Student: The target is human UPF0696 protein C11orf68: EDGFTAEHLAAEAMAADMDPWLVFDARTTPATELDAWLAKYPPSQVTRYGDPGSPNSEPVGWIAVYGQGYSPNSGDVQGLQAAWEALQTSGRPITPGTLRQLAITHHVLSGKWLMHLAPGFKLDHAWAGIARAVVEGQLQVAKVSPRAKEGGRQVICVYTDDFTDRLGVLEADSAIRAAGIKCLLTYKPDVYTYLGIYRANRWHLCPTLYESRFQLGGSARGSRVLDRANNVELT

The starting minibinder is: SVTIRVEVRRGDRTYRFLFTVDSPEELRRVIKRILKFLRRLGVDEVTVEVEADSPEEAREIAEILRELFKELGFKDVTIRVEGDKVEVTGTL

This is the structural model for those sequences.
């Protein structure tokens, strides 16, 4: 992190959610158009606020690819947030198990694998590989941040439906690796984001559930995955 | 510490998020940044809901939010304080 506070990061995330997105939607767009779209909007050149010389003249919050099976469903976020407020005043312990149960109860089960890359060819190549995996059906939904004015790393988010389905999360990791991605991946359930629980939080919760590290010549999956909550290798 | 819920309406979309600050002073800094962003984005309506640790803190927070919404040019500002809870709504 480049000196941003948790509050600033939340405000920037909300602003990005509200600005226009550049979307390739496989549900309505033929797959044969993907390569041209990727060439037009490489994430290292699409700027957050439409800088001179970029392919976009307007602000872009996110660049996204939706797969054929994409069905947006955030769950009962309002109920989740209300239950979280009640829990904080109840005197009951707040643990990772507590967050898991809240997420299950309110059907806020999505999560995402994250990778951070500097602007340039490696980022654009990684994004292209992920985008193709989504359109081909190996992944469901992905997005990548545009280039910030100050520079710095950009993030690719690869979503999964259910963070409690460990097999499904690991299968997404394998699909990411099959697309040629070798960088560190971290996995964060959306429940932490909706509750405003970031890395530095007063409950000492760890919003990162898993880390995935590329493993050359290893198992069929091509990575080693660590459960961060229990500090246990899953592979 | 203080939990803050922000609800933002822009056109036919509503966004909600929440975060925690440790003091009314931190709340002032954070909410001011958020409201400046929201004004720049041209949102239609902002609601900030805060549950304080005491009624006295709730009154302090209500004054902070009143000042911030007014300073940043929000219109039709309504403020509700009930016990430990504060709700401020404004439009642009």
């Amino acid at each position: 992190e480049d000196g941003f506070t948790a509050e600033h990061l939340a405000a920037e995330a909300m602003a990005a959610d509200m600005d226009p997105w550049l979307v390739f939607d496989a549900r309505t767009t033929p797959a044969t158009e993907l390569d041209a779209w990727l060439a037009k909007y490489p994430p290292s050149q699409v700027t957050r606020y439409g800088d001179p010389g970029s392919p976009n003249s307007e602000p872009v919050g996110w660049i996204a690819v939706y797969g054929q099976g994409y069905s947006p469903n955030s769950g009962d976020v309002q109920g989740l947030q209300a239950a979280w407020e009640a829990l904080q005043t109840s005197g009951r312990p707040i643990t990772p198990g507590t967050l898991r149960q809240l997420a299950i109860t309110h059907h806020v089960l999505s999560g995402k694998w994250l990778m951070h890359l500097a602007p340039g060819f490696k980022l654009d190549h990684a994004w292209a590989g992920i985008a193709r995996a989504v359109v081909e059906g190996q992944l469901q939904v992905a997005k990548v941040s545009p280039r910030a004015k100050e520079g710095g790393r950009q993030v690719i988010c690869v979503y999964t439906d259910d963070f409690t389905d460990r097999l499904g999360v690991l299968e997404a990791d394998s699909a990411i690796r099959a697309a040629g991605i070798k960088c560190l991946l971290t996995y964060k359930p959306d429940v932490y984001t909706y509750l405003g629980i970031y890395r530095a939080n007063r409950w000492h919760l760890c919003p990162t559930l898993y880390e995935s590290r590329f493993q050359l010549g290893g198992s069929a999956r091509g990575s080693r995955v660590l459960d961060r909550a229990n500090n246990v290798e899953l592979t | 510490s203080v939990t803050i819920r922000v609800e933002v309406r822009r056109g036919d979309r509503t966004y909600r998020f929440l975060f925690t600050v440790d003091s009314p002073e931190e709340l002032r800094r954070v909410i001011k940044r958020i409201l400046k962003f929201l004004r720049r984005l041209g949102v239609d309506e902002v609601t900030v809901e805060v549950e304080a640790d005491s009624p006295e803190e709730a009154r302090e927070i209500a004054e902070i939010l009143r000042e911030l919404f007014k300073e940043l040019g929000f219109k039709d500002v309504t403020i509700r304080v009930e016990g430990d809870k504060v709700e401020v709504t404004g439009t642009l």

Tutor: All structures and binding effects here are computed estimates, untested by experiment.

Student: What does Glu51Lys, in the binder's third strand, do?

Tutor: Glu51 has no assignable contacts, since the starting design cannot be placed reliably on the target. The mutant is an equally poor predicted binder, just as uncertainly placed, so the start remains the incumbent.

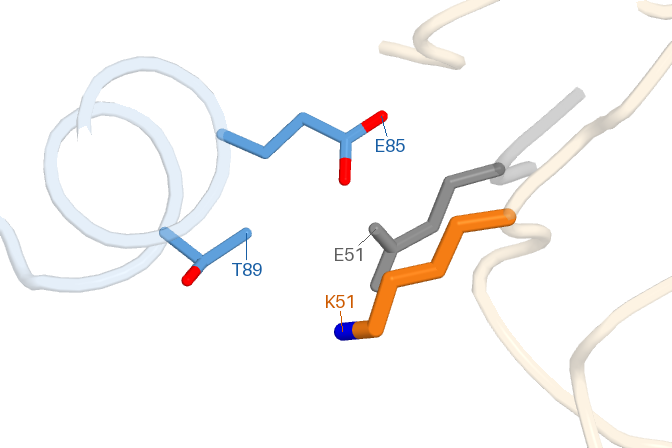
Glu51Lys near target Glu85 and Thr89, with the old side chain gray, the new orange and target residues blue. Each close-up shows one of several predicted models, with close polar atoms joined by dashes; some don't hold up in repeat predictions, and the text doesn't count them.

Student: And Leu18Tyr in strand 2 with Val30Phe in helix 1?

Tutor: Neither old residue has a known partner. Computed binding stays poor, with no dependable docking, and both swaps are dropped.

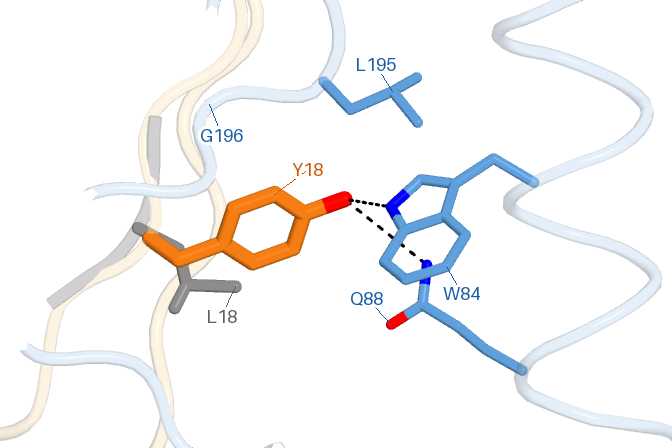
Leu18Tyr near target Trp84 and Leu195, with the old binder overlaid on the new pose.

Student: Suppose Val30Phe comes with Phe37Trp, also in helix 1, and Glu51Arg?

Tutor: From that same unplaced start, computed binding goes up, and this mutant becomes the incumbent. Phe30 rests against target Phe4 and Glu7, Trp37 covers target Ala11, Glu12 and Ala15, and Arg51 grazes target Glu85. The rings may anchor helix against helix, but no swap earns the credit alone.

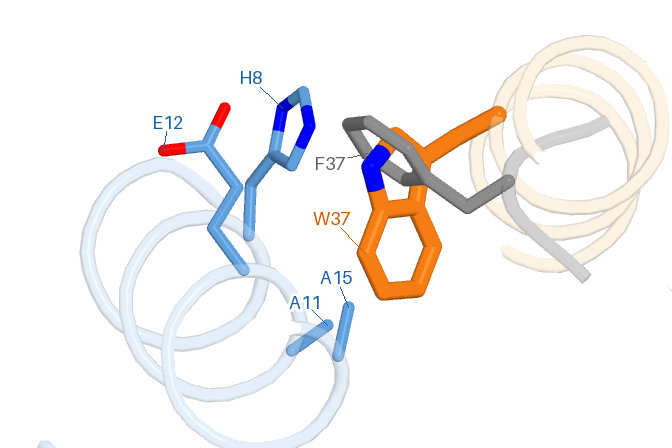
Phe37Trp beside target Ala11, Glu12 and Ala15.

Student: Binder Leu18 now touches target Gln81 and Leu195. What about Leu18Tyr alone?

Tutor: Predicted affinity hardly moves, so leucine stays. The binder shifts, and tyrosine meets target Val77, Gln81 and Tyr194, apparently an even trade.

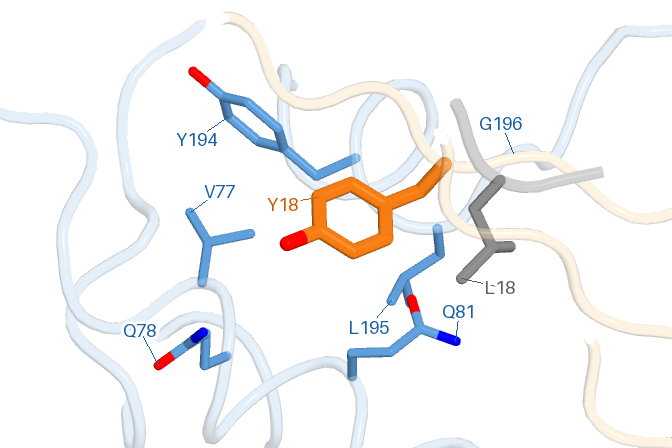
Leu18Tyr among target Val77, Gln81 and Tyr194.

Student: What does Phe30Tyr do to the ring lying against target Phe4 and Glu7?

Tutor: The calculation rates it about level, and phenylalanine is retained. The mutant's placement becomes uncertain, so contacts cannot explain the result.

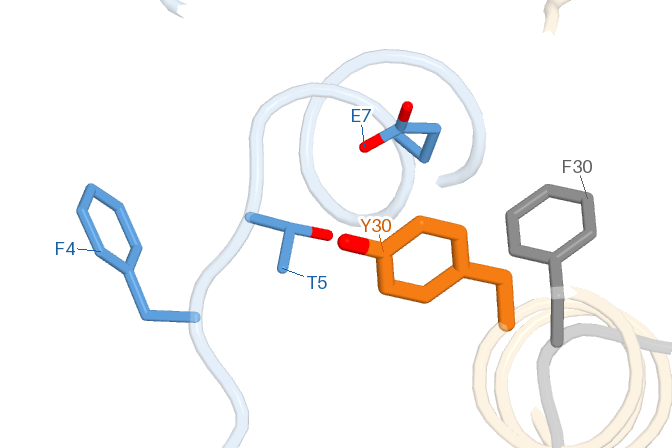
Phe30Tyr near target Phe4, Thr5 and Glu7.

Student: How about Phe19Trp with Arg33Leu?

Tutor: Phe19, in strand 2, touches target Ala11 and Tyr198, while Arg33, in helix 1, hydrogen-bonds to target His8. The pair brings a large predicted gain and is kept. Trp19 lies against target Met14 and Tyr198, and Leu33 against target Glu7 and His8. Binder Thr20 also gains a hydrogen bond to target Trp84. Fuller nonpolar packing may seat the strand better, though the swaps' contributions cannot be separated.

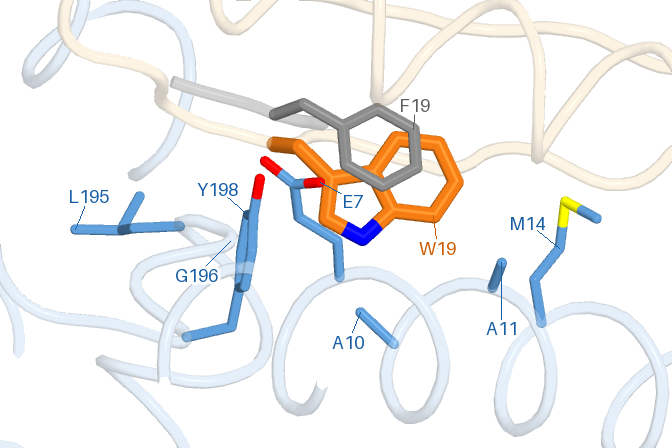
Phe19Trp among target Ala11, Met14 and Tyr198.

Student: What of Arg5Thr and Arg10Tyr in strand 1, plus Thr20Phe?

Tutor: Arg5 hydrogen-bonds to target Gln81 and forms a salt bridge with Glu85. Arg10 engages the target's Met18 backbone and Asp19, and Thr20 hydrogen-bonds to its Trp84 and the backbone of Leu195 and Gly196. Computed binding goes down sharply, so the incumbent stands. Thr5 has no lasting contact, while Tyr10 and Phe20 merely lean on target Met18 and Arg202, respectively. Losing that polar network probably explains the drop.

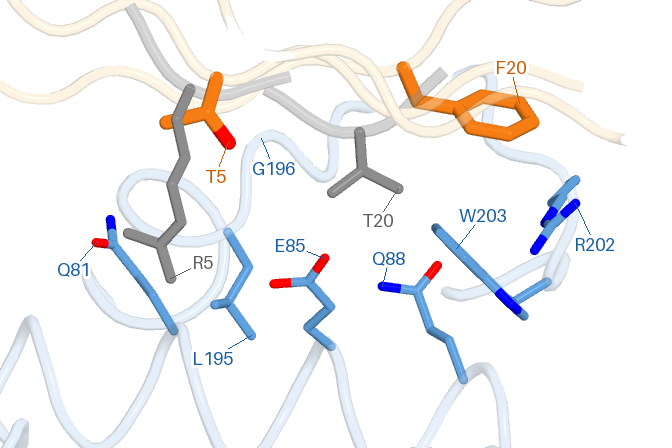
Thr20Phe and Arg5Thr with target Gln81, Glu85, Gly196 and Arg202.

Student: Binder Arg40, in helix 1, has no stable partner. Does Arg40Tyr matter?

Tutor: Expected affinity is essentially unchanged, and the swap is left out. Tyrosine brushes target Tyr49 while binder Trp37 loses that contact, perhaps cancelling any benefit.

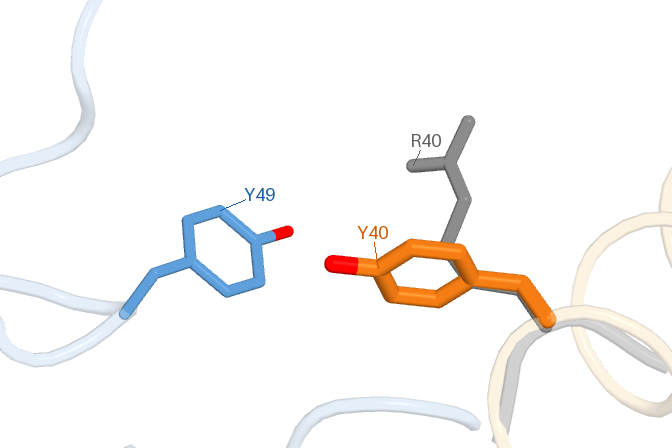
Arg40Tyr beside target Tyr49.

Student: And Leu18Tyr together with Arg51Lys?

Tutor: Leu18 still touches target Gln81 and Leu195, and Arg51 skims target Glu85 and Thr89. This mutant is a slightly better predicted binder and takes over. Tyr18 keeps leucine's partners, adds target Trp84 and hydrogen-bonds to Glu85, against which binder Lys51 also settles. Tyrosine was neutral earlier, so any benefit may depend on Lys51 or the swaps adopted since.

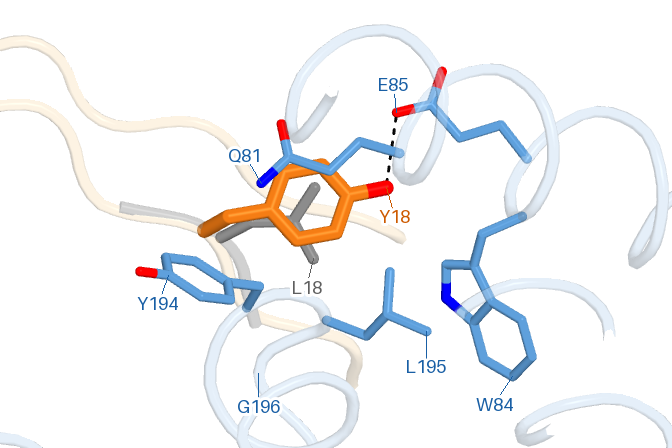
Leu18Tyr among target Gln81, Trp84, Glu85 and Leu195.

Student: Binder Tyr15, in strand 2, sits against target Met18. What happens with Tyr15Trp?

Tutor: The calculation shows no real preference, so tyrosine remains. Tryptophan meets the same methionine, suggesting either ring suffices.

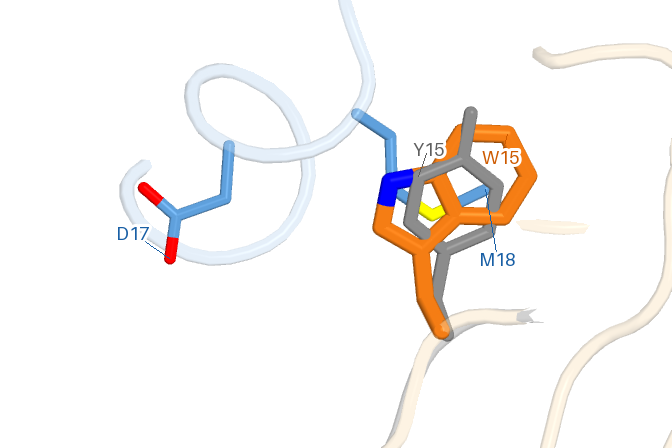
Tyr15Trp beside target Asp17 and Met18.

Student: What about Val8Ile in strand 1 with Glu26Arg and Arg29Met in helix 1?

Tutor: Val8 touches target Met18. Glu26 bonds with target Tyr198 and Arg199 but lies near the like-charged Glu7. Binder Arg29 pairs with that glutamate but lies near target Arg199. Computed binding holds steady, and none is adopted. Ile8 keeps valine's contact, Arg26 takes over the salt bridge to Glu7, and Met29 meets target Phe4. Relieved repulsion may be offset by the lost bonds.

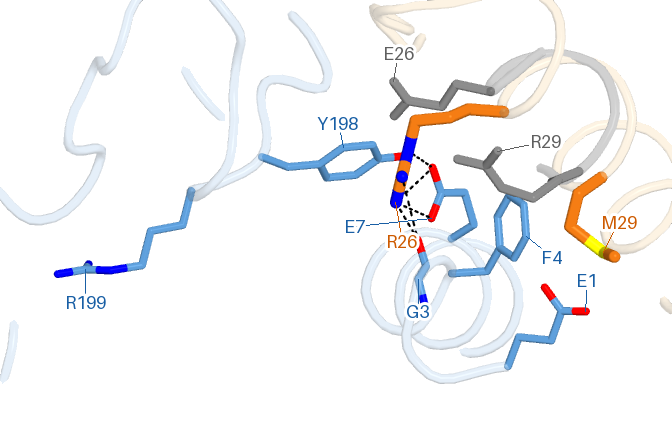
Glu26Arg and Arg29Met with target Phe4, Glu7 and Arg199.

Student: How do Arg10His, Tyr15Arg and Trp19Asn fare?

Tutor: Arg10 and Tyr15 both contact target Met18, and Trp19 spans target Met14 and Tyr198. This mutant is strongly disfavored by the calculation and discarded. Arg15 still reaches Met18, but His10 and Asn19 make only glancing contacts. Replacing a broad ring with small, polar asparagine plausibly leaves a gap, though the other swaps may contribute.

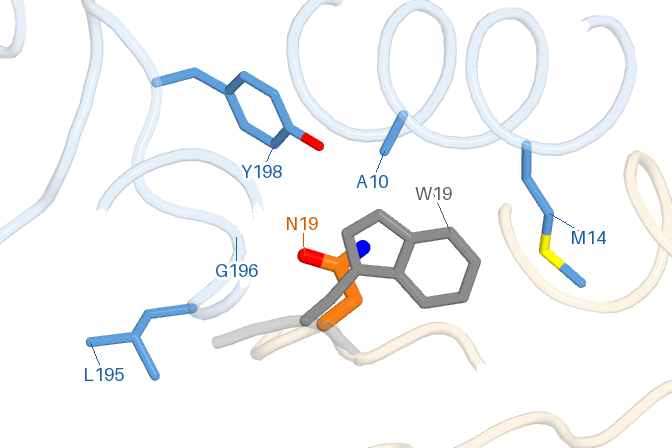
Trp19Asn among target Ala10, Met14, Gly196 and Tyr198.

Student: And Tyr15Trp and Glu26Arg with Lys85Arg, in binder strand 5?

Tutor: Tyr15 touches target Met18, Glu26 bonds with target Tyr198 and Arg199, and Lys85 has no persistent partner. The combination is expected to enhance affinity slightly and is carried forward. Trp15 stays on Met18, Arg26 bonds with the target's Gly3 backbone and Glu7, and binder Arg85 forms a salt bridge with target Glu85. Since the other two swaps appeared in neutral mutants, that bridge may tip the balance, but it is never tested alone.

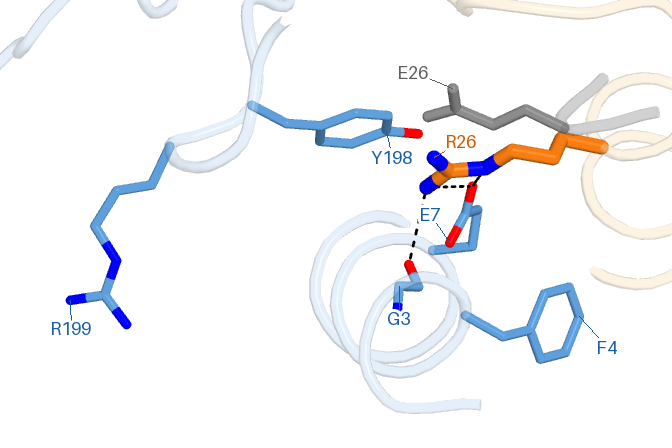
Glu26Arg with target Gly3, Glu7, Tyr198 and Arg199.

Student: What follows from Arg5Thr with Ile34Leu?

Tutor: Arg5 holds target Gln81 and Glu85, while Ile34, in helix 1, touches target Ala11 and Met14. The result is a large predicted loss, so neither is kept. The binder shifts, with Leu34 retaining both partners and Thr5 holding none. Both mutants containing Arg5Thr fare badly, suggesting that short, uncharged threonine cannot replace arginine, although neither isolates it.

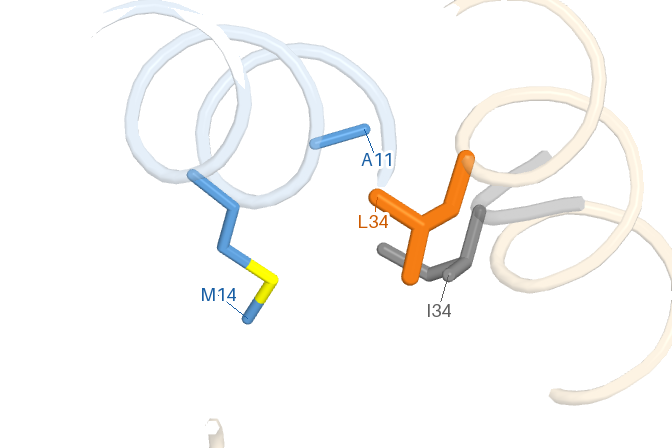
Ile34Leu beside target Ala11 and Met14.

Student: Which design comes out best?

Tutor: The incumbent, a far better predicted binder than the start, with a confidently modeled interface. It carries Tyr15Trp, Leu18Tyr, Phe19Trp, Glu26Arg, Val30Phe, Arg33Leu, Phe37Trp, Glu51Lys and Lys85Arg.

Its sequence is: SVTIRVEVRRGDRTWRFYWTVDSPERLRRFIKLILKWLRRLGVDEVTVEVKADSPEEAREIAEILRELFKELGFKDVTIRVEGDRVEVTGTL

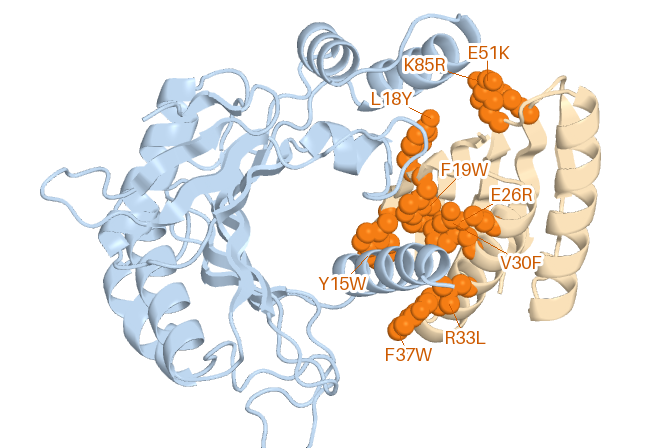
The final complex, with the target pale blue, the binder pale orange and side chains changed from the start as orange spheres.

Student: So what does this target want from a binder?

Tutor: The predictions favor aromatic and aliphatic side chains along the target helix bearing Ala11, Met14, Ala15 and Met18. Binder Trp19, Phe30, Leu33 and Trp37 supply them, supported by Phe17, Ile34, Leu38, Leu41 and either ring tried at position 15.

Around target Gln81 and Glu85, they favor hydrogen-bond donors and positive charge: binder Arg5 especially, with smaller apparent benefits from Tyr18, Lys51 and Arg85. Binder Thr20 provides a small polar link to target Trp84 and the backbone at Leu195 and Gly196, while binder Arg10 reaches the target's Met18 backbone.

The calculation disfavors combinations that shorten binder Arg5, replace Arg10, make position 19 small and polar, or put a bulky ring at position 20. Simply enlarging a ring or adding a glancing contact brings little predicted benefit.